# A nanobody against ribosomal protein uS4

The target is uS4, a protein of the small ribosomal subunit from Thermococcus sibiricus. The site is mostly helical, with adjoining loops, and mixes charged side chains with hydrophobic patches.

Target sequence: MGDPKRQRKRYETPSHPWIKERLDRERVLVQKYALKNKKELWKHETQLKNFRRRARRLLAARGKQAEIERAQLLQRLARLGILPEGAHLDDVLSLTIDDILERRLQTLVFKKGLARTIKQARQLIVHGHIEVNGQIIRSPSYLVLKEEEDGITYGRASPFANSQHPERMVIEEVQKGEAQ

Starting nanobody: QVQLQESGGGLVQPGGSLRLSCAASGFTFRTYTMSWVRQAPGEGREWVSGIYSLSGTTDYADSVKGRFTIARDNVKNTLYLLMDSLKSDDTAVYYCAKIRSFGLPRFLSNIDSWGQGTQVTVSS

Here is the predicted structure of the unmutated complex.
């Protein structure tokens, strides 16, 4: 029994490679966007699938009704802040799930600096500490309209509306440190 | 006072490699999606690659896919572009670009800050 030679690297092929890569990516997305579970992700994937299906149909369609529906789809996606104004149907086909997940209220609360972490952003929303244009939204999965971005604030009845609140001070210190 | 400073450009032979770096400051780097954009002489600006802030998902223009790799280091607040198998068509000024909050990386209209650029020249 001699010393083992250089260990041969064996390429393992999963029985369904596209399934394994999909599962691994889903795990990363759930972690990075702090989704509650994969069902939250699948809800958004269904939304994306429906946008893409409508875009494929409208690319092949002709006539005035198709032109109206094309404009409505692109205007809706522009209003959601997913596509810029003036985008084309081909841009819809290039959308990824990240493009939808980036528009979640949870994501925007975190990116606007109202929460220390994206997990805290979820907690603030679920517990009614976040308003969008004066209306409390308790759904982390709410897709924020571009026109609503500046209206995301702490709720008026929330303790977080008080700038002296200890959690407000911690959030502000974290942001000062990261901006350096 | 967003600051983006590119480096690592230079003269290289076809088939060569370069590594571009972009030092970022004045904003919370890890929460912003970032892109590389290039401008060849006499041409408009062309999106090259993007990387999402939270997921780390990468995306590439068809012209560079398989040859370029975008990466970010959120500890050092640095964006990278590894360029392999360079061609004369890759000759351009390369810009580091900060994407506005909530924007997709591949649309130039979503860029809210640019660096000064670094020249890449692929001699033929």
């Amino acid at each position: 029994m001699g010393d083992p030679k250089r260990q041969r690297k064996r390429y393992e092929t999963p029985s369904h490679p596209w399934i394994k890569e999909r599962l691994d990516r889903e795990r990363v997305l759930v972690q990075k966007y702090a989704l509650k579970n994969k069902k939250e992700l699948w809800k958004h994937e269904t939304q994306l699938k429906n946008f893409r299906r409508r875009a494929r149909r409208l690319l092949a369609a002709r006539g005035k009704q198709a032109e109206i529906e094309r404009a409505q789809l692109l205007q809706r996606l522009a209003r959601l802040g997913i596509l810029p104004e003036g985008a084309h149907l081909d841009d819809v086909l290039s959308l990824t799930i990240d493009d939808i997940l980036e528009r979640r209220l949870q994501t925007l609360v975190f990116k606007k600096g109202l929460a220390r972490t994206i997990k805290q952003a979820r907690q603030l929303i679920v517990h009614g500490h976040i308003e969008v244009n004066g209306q409390i939204i308790r759904s982390p999965s709410y897709l924020v309209l571009k026109e609503e971005e500046d209206g995301i604030t702490y709720g008026r009845a929330s303790p977080f509306a008080n700038s002296q609140h200890p959690e407000r001070m911690v959030i502000e210190e974290v942001q000062k440190g990261e901006a350096q | 006072q967003v600051q983006l400073q590119e480096s690592g450009g230079g003269l290289v032979q076809p088939g060569g490699s370069l590594r571009l770096s972009c030092a970022a400051s004045g904003f919370t780097f890890r929460t912003y999606t970032m892109s590389w954009v290039r401008q060849a002489p006499g041409e408009g600006r062309e999106w090259v690659s993007g990387i999402y802030s939270l997921s780390g998902t990468t995306d590439y223009a068809d012209s560079v896919k398989g040859r370029f790799t975008i990466a970010r280091d959120n500890v050092k607040n640095t964006l990278y572009l590894l360029m392999d198998s360079l061609k004369s068509d890759d000759t351009a000024v390369y810009y580091c670009a900060k994407i506005r909050s909530f924007g997709l990386p591949r649309f130039l209209s979503n860029i809210d800050s640019w660096g000064q650029g670094t020249q890449v020249t692929v001699s033929s």

Residues are numbered sequentially along each chain, not by an antibody scheme. At the start, the binder's CDR1 lies near target Phe110 and Glu178, CDR2 sits among Tyr33, Asp98 and Lys111, and CDR3 reaches from Leu108 to the loop around Leu83. Every structure and binding outcome here is predicted rather than measured. Each trial modifies the running best and is compared with it.

## CDR2 and nearby CDR3 positions

Trial 1. What does the CDR2 swap L54I do?

Prediction: Computed binding goes up, and L54I joins the running best. Leucine rests against target Tyr33, Phe110 and Lys111. Isoleucine keeps these neighbours and also reaches Lys32, so its branching may better fit this patch of rings and lysine carbon chains.

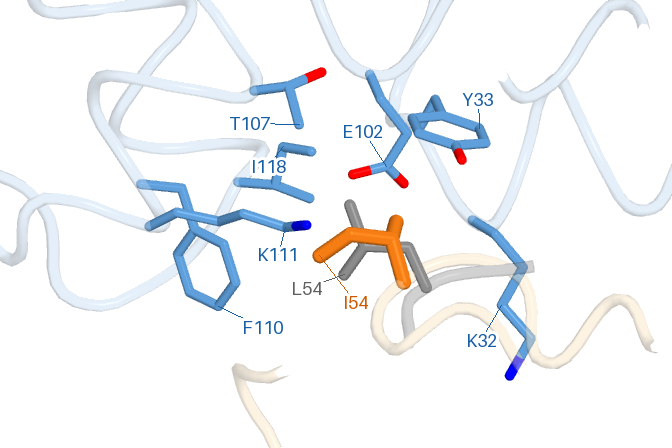
L54I, with the old side chain in gray, the new in orange, and target residues including Lys32, Tyr33, Phe110 and Lys111 in blue. Throughout, dashed lines are the polar contacts of just the one model drawn; the description keeps to bonds found in a majority of the models.

Trial 2. What happens with Y52N in CDR2 and S101L in CDR3?

Prediction: Computed binding stays about level, and neither swap is kept. Binder Tyr52 lies against target Asp98 and Glu102 and hydrogen-bonds to Asp99, whereas asparagine bonds to Tyr33 and Glu102. Binder Ser101 has no steady partner, but leucine meets target Lys111 and Lys112. Some packing is lost elsewhere, so opposing effects may cancel.

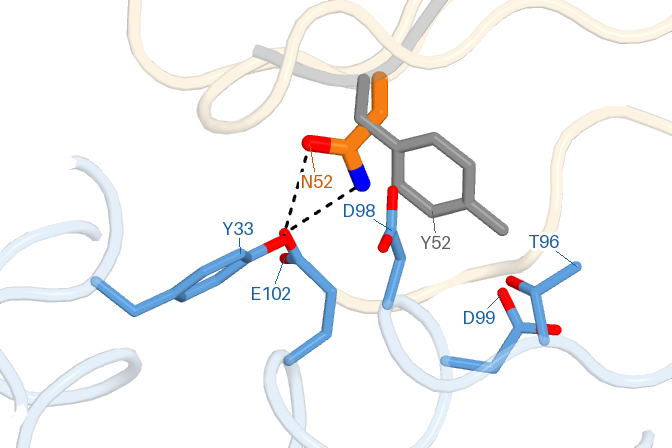
Y52N beside target Tyr33, Asp98, Asp99 and Glu102.

Trial 3. How does S55R in CDR2 fare?

Prediction: It brings a large predicted loss and is dropped. Serine tucks against target Tyr33 and hydrogen-bonds to Asp98. With arginine, the binder cannot be placed reliably. The long side chain probably lacks room, despite the acidic neighbour.

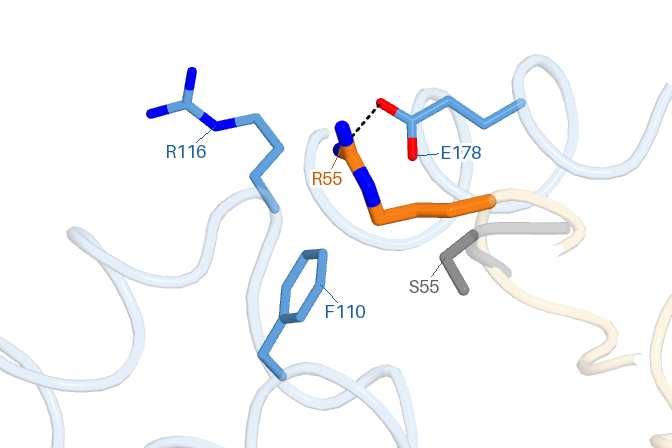
S55R, with the old binder laid onto the new pose, near target Phe110, Arg116 and Glu178.

Trial 4. What follows from I54S in CDR2?

Prediction: Computed binding goes down sharply, so isoleucine stays. Serine still touches target Lys111 and hydrogen-bonds to Glu102, but gives up Lys32, Tyr33 and Phe110. Neighbouring hydrogen bonds rearrange, with binder Ser53 losing target Lys111 and binder Ser55 losing target Asp98. New polar contacts apparently cannot replace the hydrophobic packing.

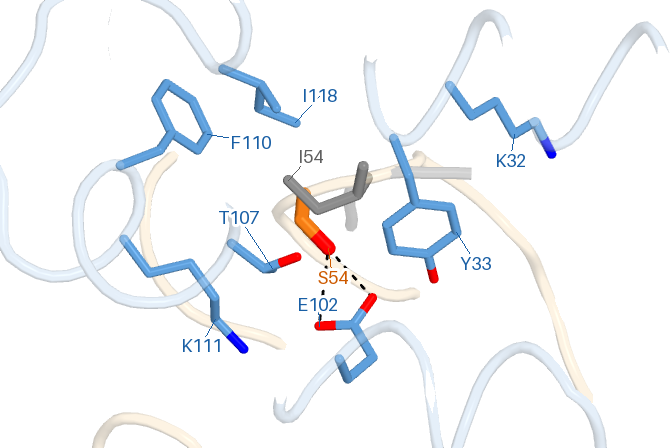
I54S among target Lys32, Tyr33, Glu102, Phe110 and Lys111.

Trial 5. What if Y52N is paired with L104N in CDR3?

Prediction: There is little change in computed binding, and the running best stands. Binder Asn52 again replaces the tyrosine's contacts with hydrogen bonds to target Tyr33 and Glu102. At binder position 104, packing against target Ile82 and Asp99 gives way to a hydrogen bond with Asp99. This trial alone cannot separate the swaps.

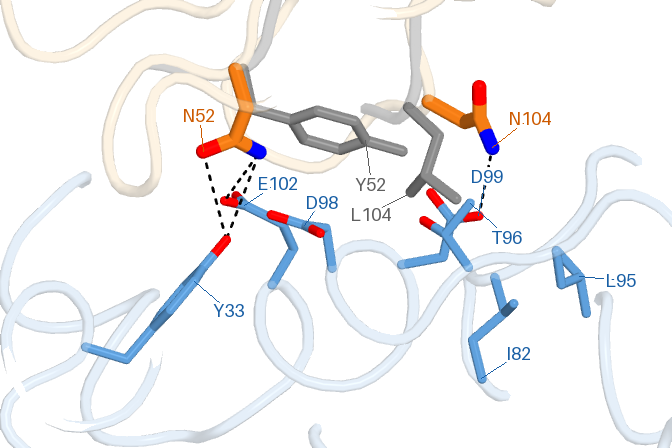
Y52N and L104N with target Tyr33, Ile82, Asp99 and Glu102.

## CDR3 and CDR2 along the helices

Trial 6. What is the effect of F102D in CDR3?

Prediction: The swap is predicted to weaken binding greatly and is set aside. The phenylalanine ring nestles among target Leu108, Lys111, Lys112 and Glu149, while its backbone hydrogen-bonds to Arg103. Aspartate leaves the binding pose uncertain. Burying a charge here is probably costly, even with lysines nearby.

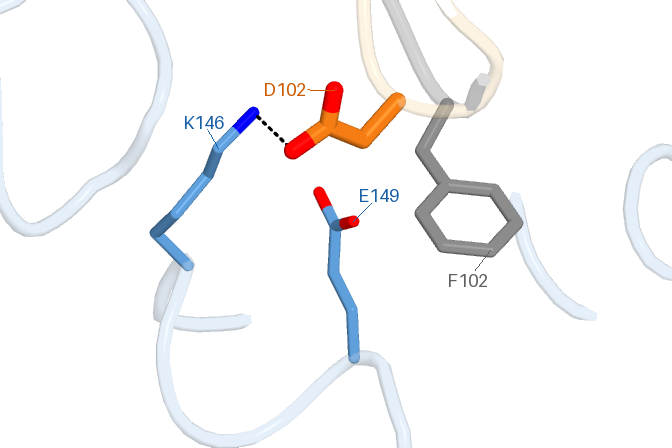
F102D, with the old binder laid onto the new pose, near target Lys146 and Glu149.

Trial 7. How does the design respond to S55W in CDR2?

Prediction: Computed binding falls steeply, and serine is retained. Tryptophan lacks the small hydroxyl that bonds to target Asp98 beside Tyr33, and no dependable pose emerges. Arginine and tryptophan differ chemically but share bulk, which suggests a size limit.

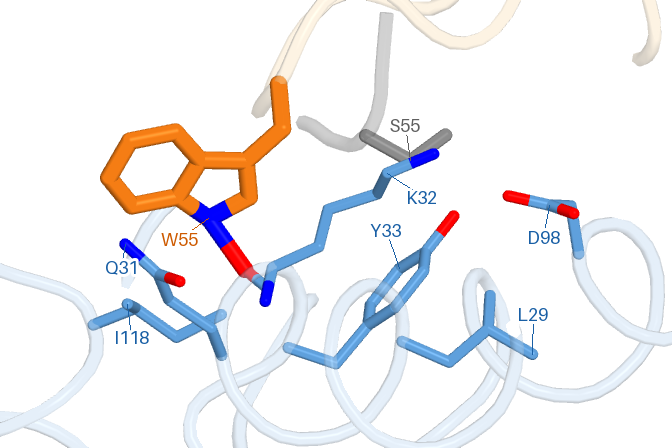
S55W near target Leu29, Lys32, Tyr33 and Asp98.

Trial 8. What comes of Y52N with N110E in CDR3?

Prediction: The pair gives a predicted loss and is not kept. Binder Asn52 once more bonds to target Tyr33 and Glu102 in place of the ring's contacts. Binder Asn110 has no steady partner, and glutamate only grazes target Pro84. Losing the tyrosine may be the cost, but neither swap is isolated.

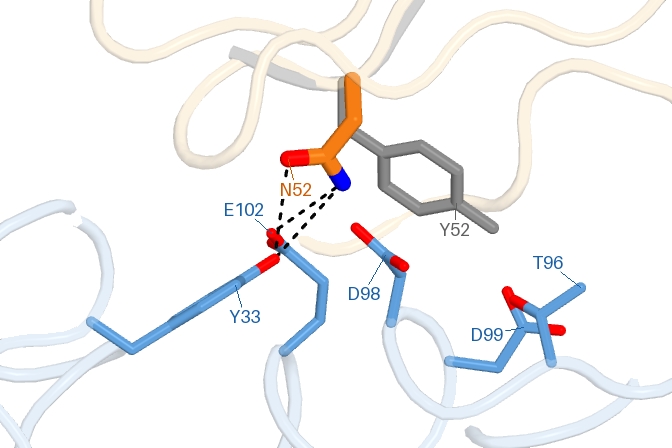
Y52N among target Tyr33, Thr96, Asp98, Asp99 and Glu102.

## CDR1 and the target's C-terminal end

Trial 9. What do R30L in CDR1 and I54Q in CDR2 do together?

Prediction: They are predicted to weaken binding, and both are dropped. Binder Arg30 forms a salt bridge with target Glu178, whereas leucine just brushes Phe110. Binder Gln54 lies against target Tyr33, Phe110 and Ile118 and bonds to the Lys32 backbone, but loses Lys111. A polar residue may again suit this patch poorly, though R30L could contribute.

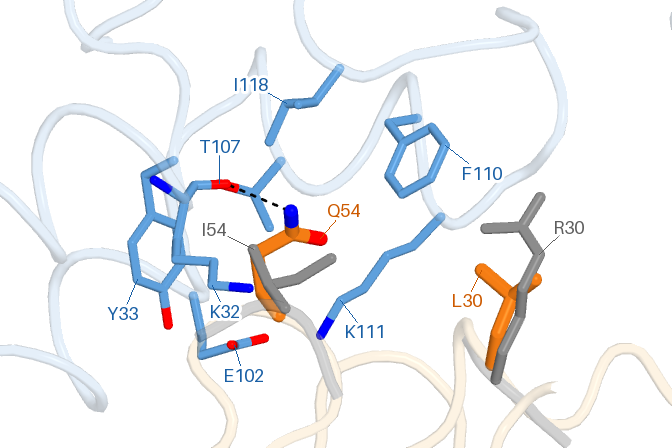
I54Q and R30L, with target Lys32, Tyr33, Phe110 and Ile118.

Trial 10. What about R30S alone?

Prediction: Computed binding is about the same, so the running best keeps arginine. Serine loses the salt bridge and scarcely reaches target Glu178, while the backbones of binder Gly26 and Phe27 bond to that of target Gln180. The bridge appears dispensable, or at least replaceable.

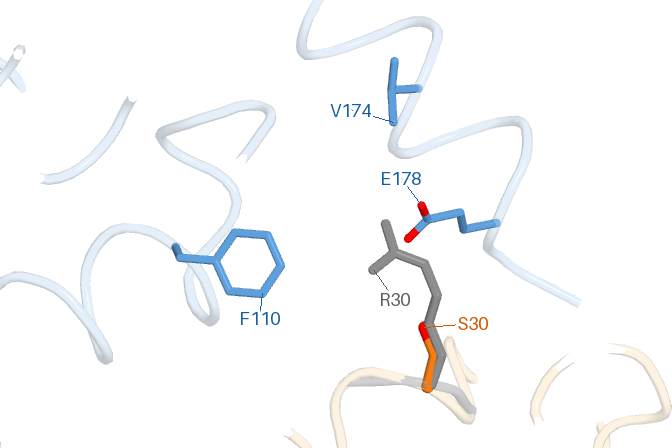
R30S near target Phe110, Val174 and Glu178.

## CDR3 and its surroundings

Trial 11. How does F107L in CDR3 affect the design?

Prediction: Computed binding goes down, and phenylalanine stays. The ring covers target Leu83, Pro84 and Asp91, while leucine misses Asp91. Neighbouring binder Arg106 also loses its contact with target Ser94 and its salt bridge to Asp99. The broader ring probably spans this loop better.

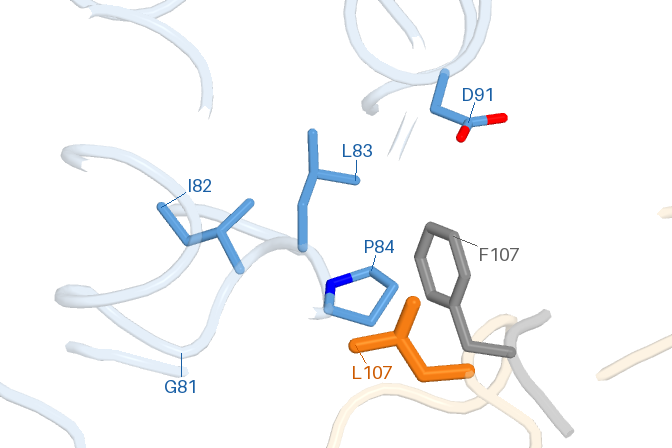
F107L beside target Leu83, Pro84 and Asp91.

Trial 12. What does L104N do by itself?

Prediction: It is predicted to strengthen binding and enters the running best. Leucine presses against target Ile82 and Asp99, whereas asparagine hydrogen-bonds to Asp99, plausibly a better match for a carboxylate. Binder Tyr52 gains a bond to target Thr96, although binder Arg106 loses its salt bridge. By comparison, Y52N seems to cancel this benefit in trial 5.

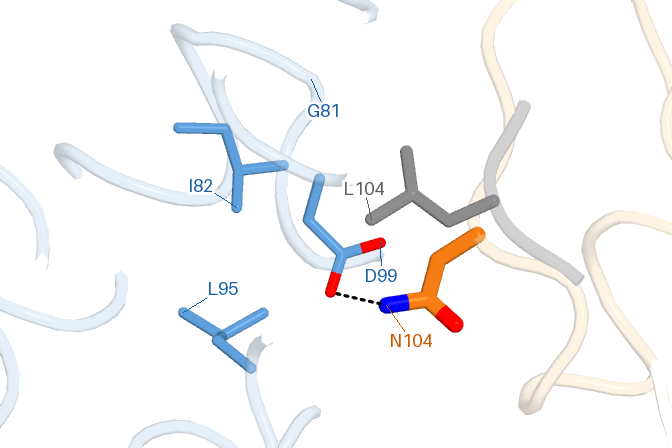
L104N with target Gly81, Ile82, Leu95 and Asp99.

Trial 13. What happens when S101L and N110E are combined in CDR3?

Prediction: The result is a predicted gain, and both swaps are carried forward. Neither original residue has a steady target contact. Binder Leu101 now leans on target Lys111 and bonds to it through the backbone, while binder Glu110 only skims target Pro84. Binder Asn104 also gains a bond to the target Ile82 backbone. Leucine makes the more evident contact, but the credit belongs to the pair.

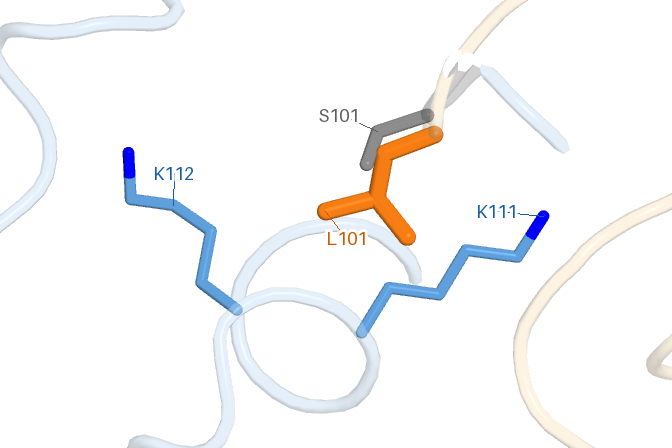
S101L beside target Lys111 and Lys112.

Trial 14. How do N104V and R106Y in CDR3 fare?

Prediction: Computed binding drops a long way, and the pair is discarded. Beforehand, binder Asn104 bonds to the target Ile82 backbone and binder Arg106 rests on target Ser94. Afterwards, the pose is too uncertain to interpret. Valine cannot form a side-chain hydrogen bond and tyrosine removes a positive charge, so either could matter.

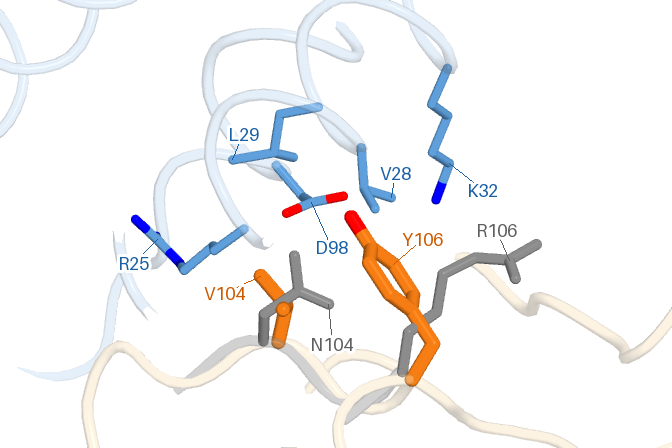
R106Y and N104V, with the old binder laid onto the new pose, near target Arg25, Leu29, Lys32 and Asp98.

Trial 15. What results from F102V in CDR3?

Prediction: Computed binding holds roughly steady, and the running best is unchanged. Valine keeps target Leu108 and Lys111, gives up Lys112 and Glu149, and picks up Glu102. Set beside F102D, this suggests that hydrophobic character matters more here than an aromatic ring.

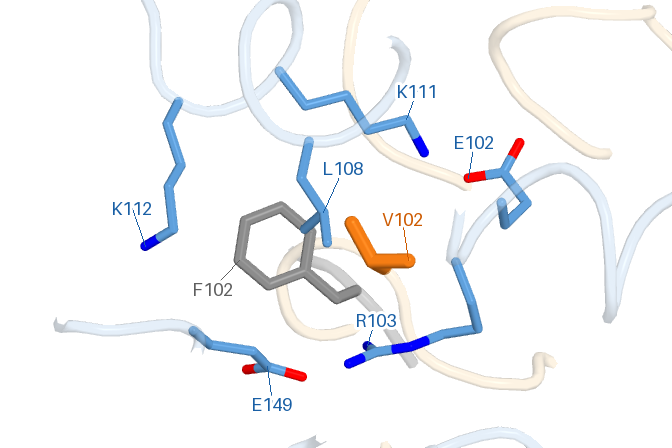
F102V among target Glu102, Leu108, Lys111, Lys112 and Glu149.

Trial 16. What does the charge reversal R100E in CDR3 do?

Prediction: It makes no clear difference to predicted binding and is not adopted. Arginine forms a salt bridge with target Glu149 but sits near the positive Arg103 and Lys146. Glutamate pairs with Lys146 instead. This mixed patch seems to offer either charge a partner.

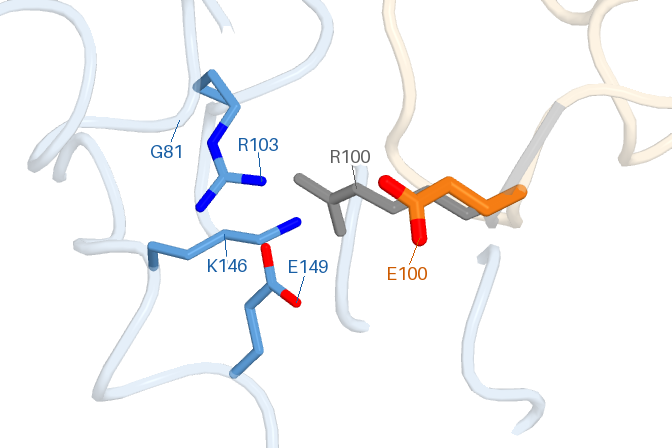
R100E near target Arg103, Lys146 and Glu149.

Trial 17. What if I54L and E110N restore the starting residues at those positions?

Prediction: A slight predicted loss follows, so neither swap is kept. Binder Leu54 lacks isoleucine's contact with target Lys32, and binder Asn110 gives up the faint touch on target Pro84. The hydrogen bonds from binder Leu101 and Asn104 also disappear. The direction agrees with trial 1, leaving the value of binder Glu110 unresolved.

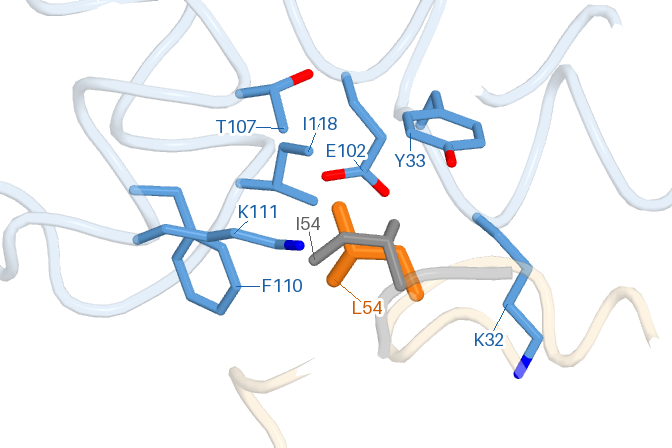
I54L among target Lys32, Tyr33, Phe110 and Lys111.

Trial 18. How does the design respond to R106T in CDR3?

Prediction: The swap is predicted to weaken binding, and arginine remains. Arginine reaches target Ser94, while the shorter threonine finds no lasting partner. Binder Phe102 also loses target Lys112, and binder Asn104 its bond to target Ile82, so arginine may help seat the whole loop.

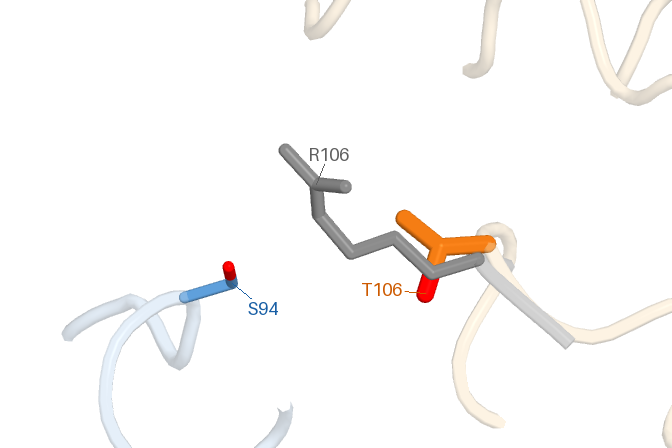
R106T beside target Ser94.

## The whole interface

The best design overall comes from trial 13 and carries L54I, S101L, L104N and N110E. Its computed binding is far better than that of the start, and its interface is confidently predicted.

Final sequence: QVQLQESGGGLVQPGGSLRLSCAASGFTFRTYTMSWVRQAPGEGREWVSGIYSISGTTDYADSVKGRFTIARDNVKNTLYLLMDSLKSDDTAVYYCAKIRLFGNPRFLSEIDSWGQGTQVTVSS

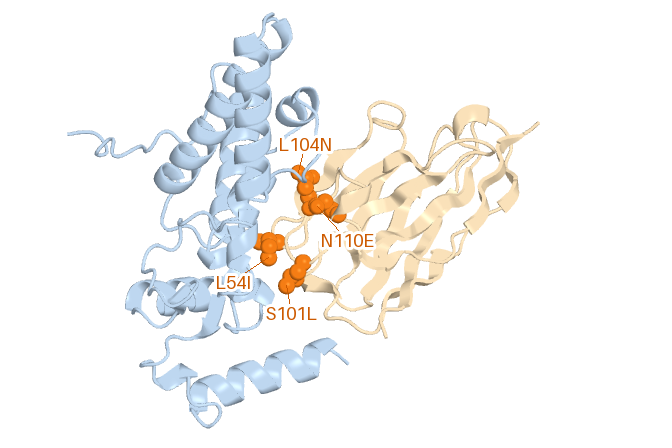
The final complex, with the target in pale blue, the binder in pale orange and side chains that differ from the start as orange spheres.

In the binder's CDR2, the predictions favor a hydrophobic residue at 54, isoleucine over leucine, against target Lys32, Tyr33, Phe110 and Lys111. They also favor a small serine at 55 facing target Asp98, and probably tyrosine at 52.

In CDR3, they favor phenylalanine or valine at 102 against target Leu108, a hydrogen-bonding asparagine at 104 near target Ile82 and Asp99, a long arginine at 106, and phenylalanine at 107 over target Leu83, Pro84 and Asp91. Binder Leu101 and Glu110 are supported as a pair, while positions 30 and 100 tolerate the single swaps tried.

The changes to avoid, according to these predictions, are bulk at binder position 55, polar side chains at 54, an acidic residue at 102, and shorter side chains at 106 or 107.